# Designing a minibinder against desulfoferrodoxin

The binder covers a mostly β-strand surface of the ferrous iron-binding region of desulfoferrodoxin, where aromatic and aliphatic side chains lie among charged ones, flanked by loops.

Target sequence: MLSETIKSGDWKGEKHVPVIEYKKDGDMIEVEVSVGKEVPHPNTPEHHIAWIELYFKPEDGGFPIMVGRVAFTSHSAPITEPKAKFYFKCEKKGKLMALSYCNIHGLWQNEVDVE

The starting design has three helices and 64 residues: MNDDADDRANEQVLRRIHRLFAKAQRGDSEEAQREFMRELEQLLARTDNPIQRAFVLFFIRLVS

Predicted structure:
Amino acid sequence: MLSETIKSGDWKGEKHVPVIEYKKDGDMIEVEVSVGKEVPHPNTPEHHIAWIELYFKPEDGGFPIMVGRVAFTSHSAPITEPKAKFYFKCEKKGKLMALSYCNIHGLWQNEVDVE
Amino acid sequence: MNDDADDRANEQVLRRIHRLFAKAQRGDSEEAQREFMRELEQLLARTDNPIQRAFVLFFIRLVS
């Protein structure tokens, strides 16, 4: 049984997977998390992305942090879009790990390495 | 549309995990981290709900 608990993937045709992009400026790390980047996700009161969360896991075995959480609360006019930027300071390498939640299709995840 | 009760239950589980996560972070020790893992395993054992299990499994992987 594949992924019946947590859905994930790097699949371009999949509109639920949170896309994680980052850039470094010294010890400042800017991260954009977005859902529906390649294939737009529905955004109606009946079917939408409700929130995203972003975590950072240091490679040295230190305890991870929650970088942030954003709730998307309006799915008509005006409308909240399922994307956000986060900022944190860290000199360590590690992993960015994100969750997104669709009110119809549940929990989705992605991760990327931070060099 | 009639998923309000399910959404509320799922949010309660996530808020519980968030509180346990914050407690483990404040503990700042291997013992605190092991306690968090035990709490996650207990939650996983107590629920058959796929969404709640997904929350727990994500955090298990996060701290592993």

On the target, the strands present W51, Y55, M97, L99, Y101 and L107, alongside the charged E53, K57, R69 and E111. One loop carries F63 and P64, another N103 and I104.

Every structure and outcome here is computed, and none comes from an experiment. Each candidate adds mutations to the binder of the best design so far and is compared with it.

## N to L at position 2, F to M at position 55

The candidate ranks higher, and both mutations are carried forward. In the binder's N-terminal loop, N2 has no steady contact, whereas leucine packs against target N103 and I104 and pairs its backbone with I104. On helix 3, methionine keeps target L107 but gives up W51. The newly anchored terminus plausibly explains the gain, though neither mutation is tested alone.

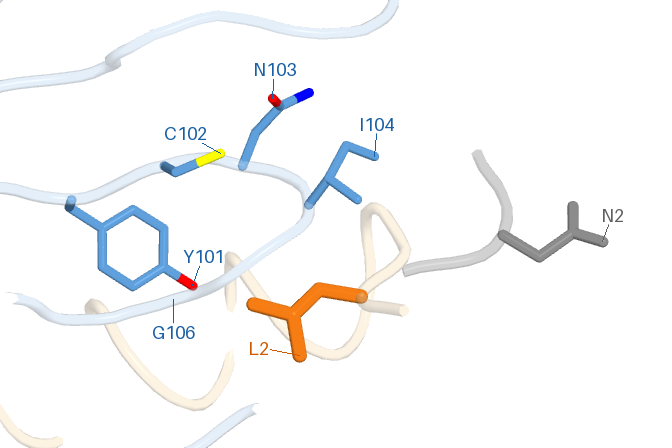
N to L at position 2 near target N103 and I104, with the old side chain in gray (laid onto the new pose), the new in orange and target residues in blue. Throughout, dashed lines are the polar contacts of just the one model drawn; some don't hold up in repeat predictions, and the text doesn't count them.

## H to K at position 18, F to S at position 58, R to K at position 61, L to I at position 62

Predicted affinity is far lower. Binder F58, on helix 3, lies across target Y55, M97, A98, L99 and Q109; serine offers only a hydrogen bond to Q109, probably leaving a greasy patch uncovered. Binder K18 forms a salt bridge with target E53 but approaches the like-charged R69. The mutations at 61 and 62 are conservative.

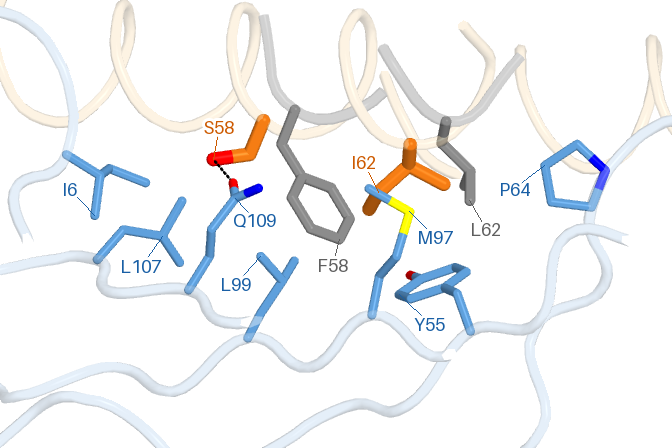
F to S at position 58 and L to I at position 62, near target Y55, M97, L99 and Q109.

## L to I at position 2, N to A at position 10, E to M at position 11, L to Y at position 14

This combination ranks far worse. Isoleucine preserves the terminal contacts, and binder Y14 adds hydrogen bonds to target E53 and R69. However, helix 1 loses the hydrogen bond from its N10 to target Y101 and the salt bridge from its E11 to target R69, which may outweigh those additions.

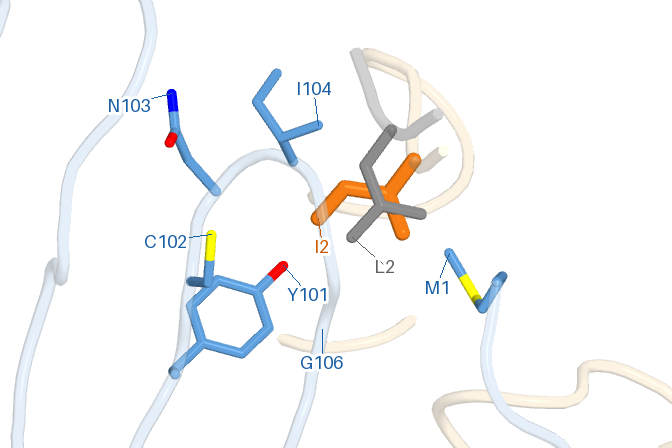
L to I at position 2, beside target Y101, N103 and I104.

## D to Y at position 7, L to Y at position 62

The modelled interface deteriorates sharply. At position 7, tyrosine reaches target W51 but forfeits aspartate's hydrogen bond to Y101. At 62, it abandons target Y55 and P64 for K95 and E111, while keeping M97. Either ring may be too bulky for the position it inherits.

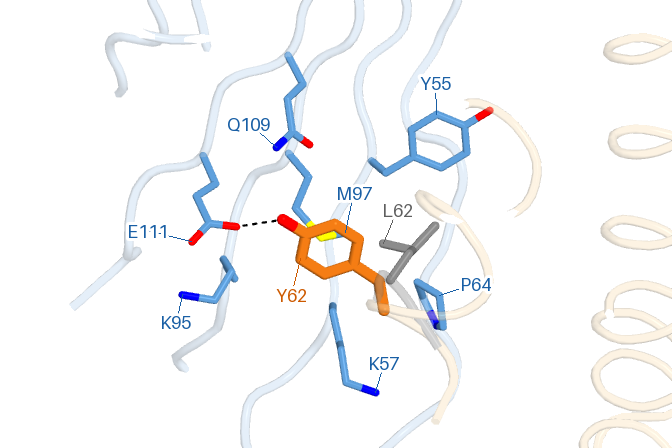
L to Y at position 62, among target Y55, P64, K95, M97 and E111.

## M to Q at position 1, D to N at position 7, L to R at position 44, R to K at position 61

Computed binding goes up, and all four mutations are kept. Binder N7 retains the hydrogen bond to target Y101 and adds one to the backbone of N103, plausibly because an amide can donate where aspartate cannot. Binder K61 keeps the salt bridge with target E111, trading a hydrogen bond to Q109 for packing on M97. Position 1 still touches target I104 but leaves H105, and position 44 stays off the interface. The credit cannot be divided.

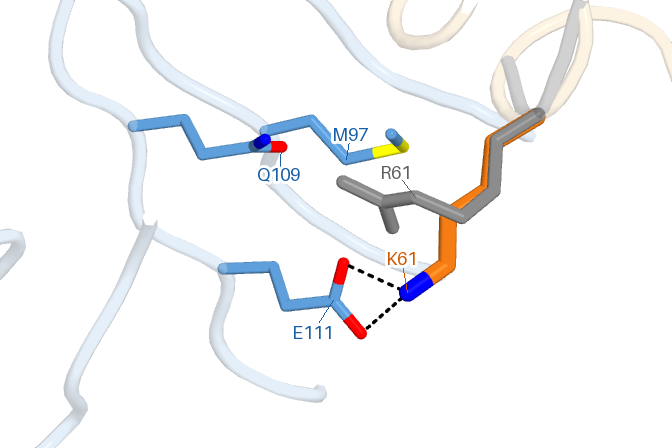
R to K at position 61, near target M97, Q109 and E111.

## L to V at position 2, F to Y at position 58, F to Y at position 59, S to E at position 64

The candidate ranks much lower. Binder Y58 loses target Y55, M97 and A98, suggesting that a hydroxyl fits this nonpolar patch poorly. Valine at position 2 no longer reaches target N103. Binder Y59 gains hydrogen bonds to target E53 and Y55, and position 64 keeps its backbone bond to K57.

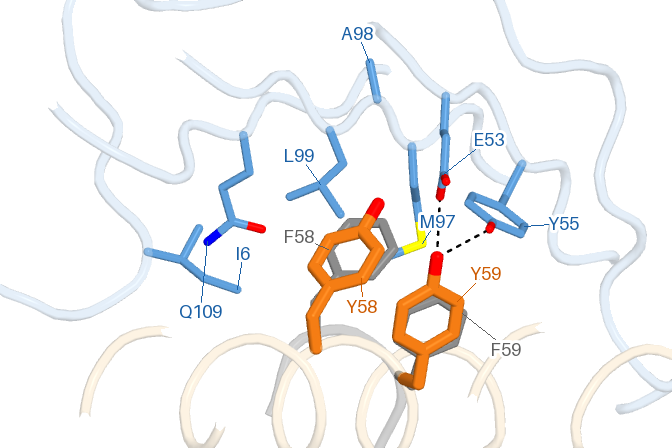
F to Y at positions 58 and 59, near target E53, Y55, M97 and L99.

## F to Y at position 21, F to L at position 58

Predicted affinity is lower. Binder F21, on helix 1, nestles against target Y55, F63, P64 and I65. Tyrosine hydrogen-bonds to the backbone of P64 and M66 but leaves Y55. Leucine at 58 also leaves target Y55, along with M97, A98 and L99, so weaker central packing is a likely cause.

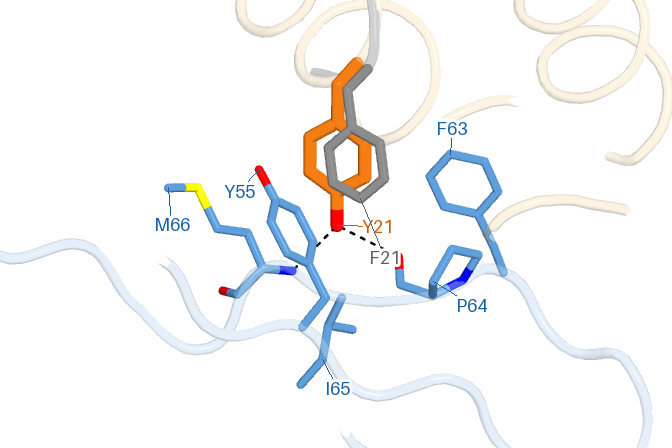
F to Y at position 21, beside target Y55, F63, P64, I65 and M66.

## F to T at position 21, F to L at position 58

Here computed binding drops steeply. Threonine only grazes target P64, leucine holds just Q109, and binder K61 loses its salt bridge. This candidate differs from the previous one only at position 21, so its larger fall suggests that a ring serves there better than a small polar group.

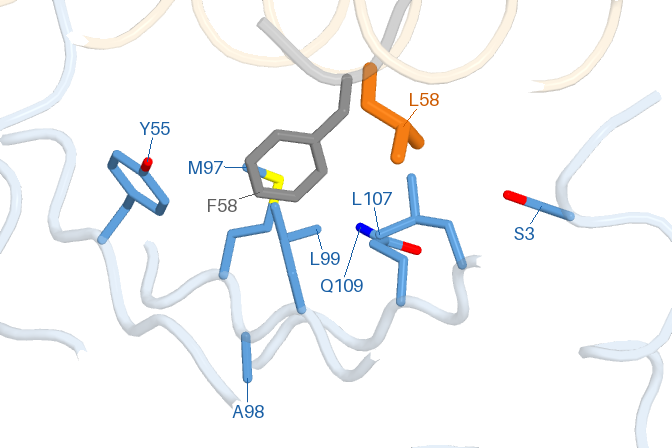
F to L at position 58, near target Y55, M97, L99 and Q109.

## N to G at position 7, L to F at position 14, Q to I at position 33, P to Q at position 50

The design ranks worse. Glycine gives up the hydrogen bonds from position 7 to target Y101 and N103, a plausible cost. Phenylalanine at 14 adds Y101 to its contact with target W51. Position 33 still packs on target F63, and position 50 makes no steady contact.

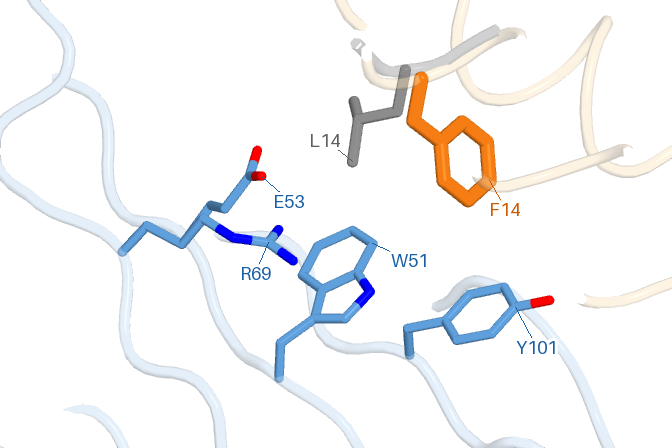
L to F at position 14, near target W51 and Y101.

## E to Q at position 39, I to V at position 51, A to G at position 54, K to E at position 61

The ranking is about the same, and the mutations are not kept. Binder positions 39, 51 and 54 have little or no target contact before or after. Glutamate at 61 loses the salt bridge with target E111 but keeps M97 and the backbone bond to K57, so that charge pair appears dispensable.

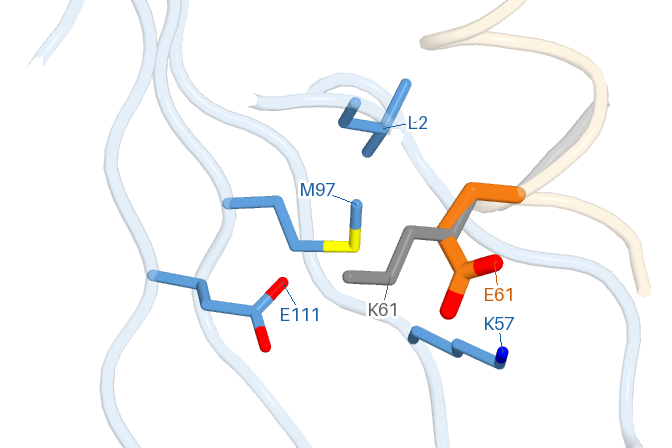
K to E at position 61, near target K57, M97 and E111.

## L to V at position 2, L to N at position 14, P to F at position 50, M to R at position 55

The modelled interface deteriorates badly. Binder V2 loses its hold on the target loop, and N14 leaves target W51. Arginine at 55 exchanges packing on target Y101 and L107 for W51 and a salt bridge with E53, close to the positive R69. A new contact from binder F50 to target T5 apparently cannot offset these losses.

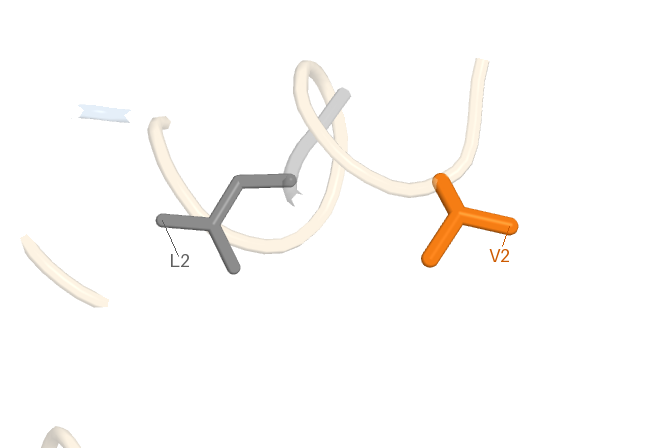
L to V at position 2, with the old binder laid onto the new pose and no target residue near enough to draw.

## N to V at position 10, L to M at position 14, F to D at position 36, F to Y at position 59

This candidate ranks far lower. On helix 2, aspartate loses the contact that binder F36 makes with target F63, and on helix 1 valine cannot hydrogen-bond to target Y101. Both losses may contribute. Binder M14 keeps target W51, while Y59 again bonds to target E53 and Y55.

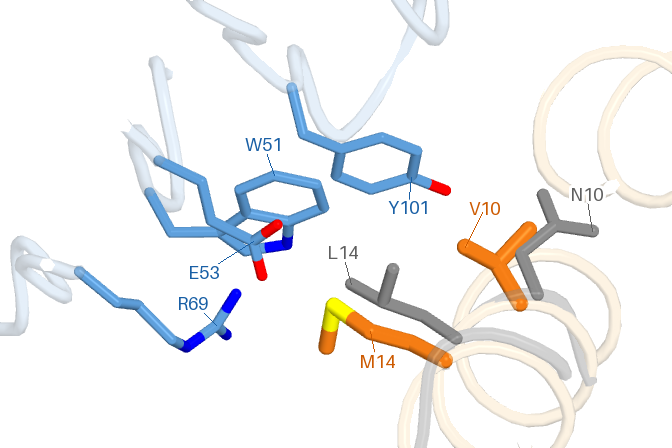
L to M at position 14 and N to V at position 10, near target W51, R69 and Y101.

## L to M at position 14, P to W at position 50

Predicted affinity is essentially unchanged, so the best design so far stands. Methionine packs on target W51 as leucine does, and tryptophan picks up the target's own L2. Methionine at 14 therefore seems tolerated, which points to the other mutations for the previous candidate's fall.

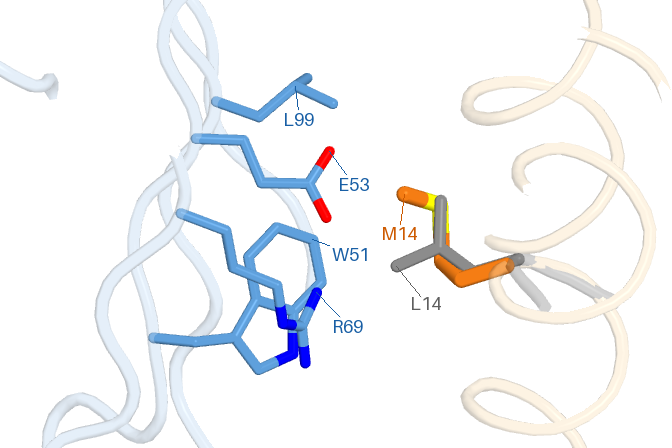
L to M at position 14, near target W51, E53 and R69.

## N to Q at position 10, F to Y at position 21, Q to F at position 33, K to L at position 61

Computed binding goes down. Binder Q10 loses the hydrogen bond to target Y101, and Y21 again bonds to the target backbone, now leaving Y55, F63 and P64. Binder F33 still touches target F63, but A24 and F36 no longer do. Leucine at 61 loses target M97 and E111. With so many losses, no single cause stands out.

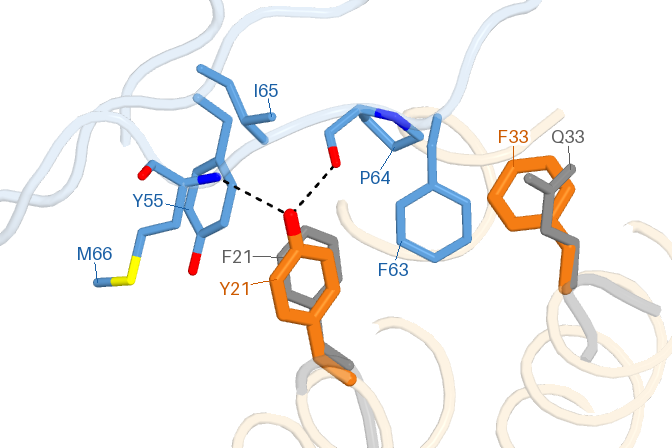
F to Y at position 21 and Q to F at position 33, around target F63, P64 and I65.

## Q to V at position 1, F to A at position 21, Q to P at position 33, M to G at position 55

The result ranks lower. Positions 1 and 33 keep their partners, but binder A21 and G55 merely brush target F63 and L107, respectively. Removing two large side chains probably leaves gaps, and proline and glycine can also destabilize helices.

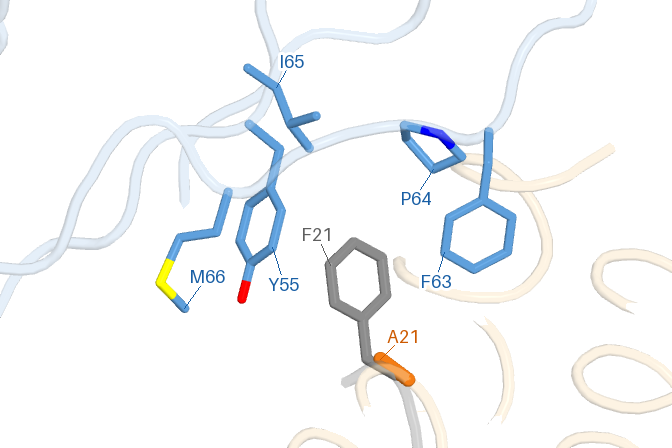
F to A at position 21, facing target Y55, F63, P64 and I65.

## Q to E at position 25, F to L at position 58

Predicted affinity falls. Glutamate packs on target F63 just as glutamine does. Leucine at 58 touches only target L107 and Q109, and binder K61 loses K57 and M97. The smaller side chain at 58 is the likelier cause, although the added charge is not tested separately.

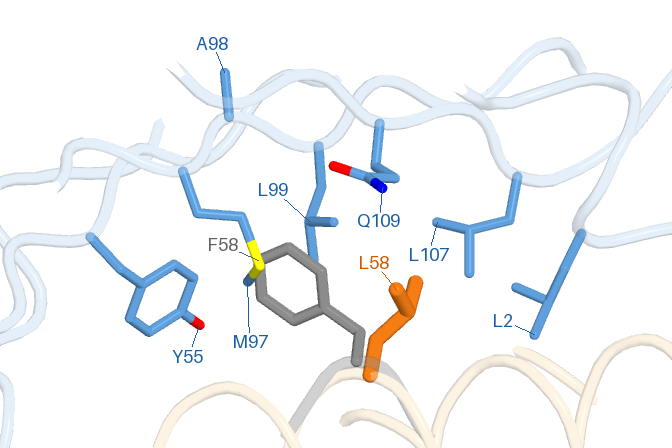
F to L at position 58, near target Y55, M97, L99, L107 and Q109.

## The final design

The best design overall is the fifth candidate, which ranks far better than the start and has a confidently predicted interface. It carries Q1, L2, N7, R44, M55 and K61.

Final sequence: QLDDADNRANEQVLRRIHRLFAKAQRGDSEEAQREFMRELEQLRARTDNPIQRAMVLFFIKLVS

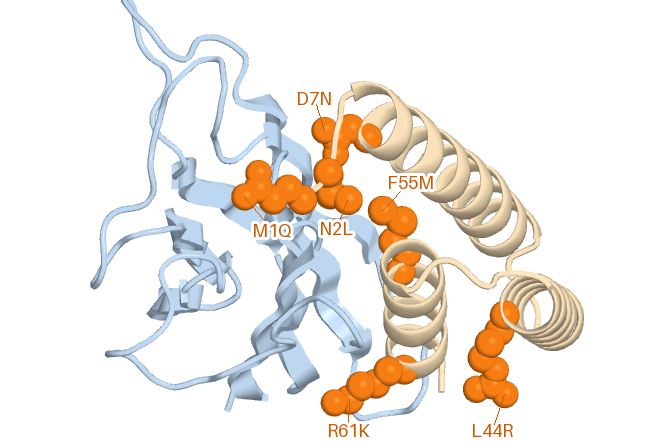
The final complex, with the target in pale blue, the binder in pale orange and side chains that differ from the start as orange spheres.

## What this target wants from a binder

The predictions favor a nonpolar center, with binder F21 against target Y55 and the F63 loop, and binder F58 across target Y55, M97 and L99. Every candidate replacing either ring ranks lower, though always with other mutations present. Binder F36, M55, F59 and L62 supply the surrounding hydrophobic packing, and leucine or methionine suits position 14, over target W51.

At the edge, the predictions favor leucine at binder position 2, against target N103 and I104, and asparagines at 7 and 10 that hydrogen-bond to target Y101. The positive charge at binder position 61 appears optional.

The changes to avoid are shrinking the central rings, adding hydroxyls to them, and putting charges at binder positions 36 or 55. In these models, candidates that gain polar contacts while surrendering central packing rank worse.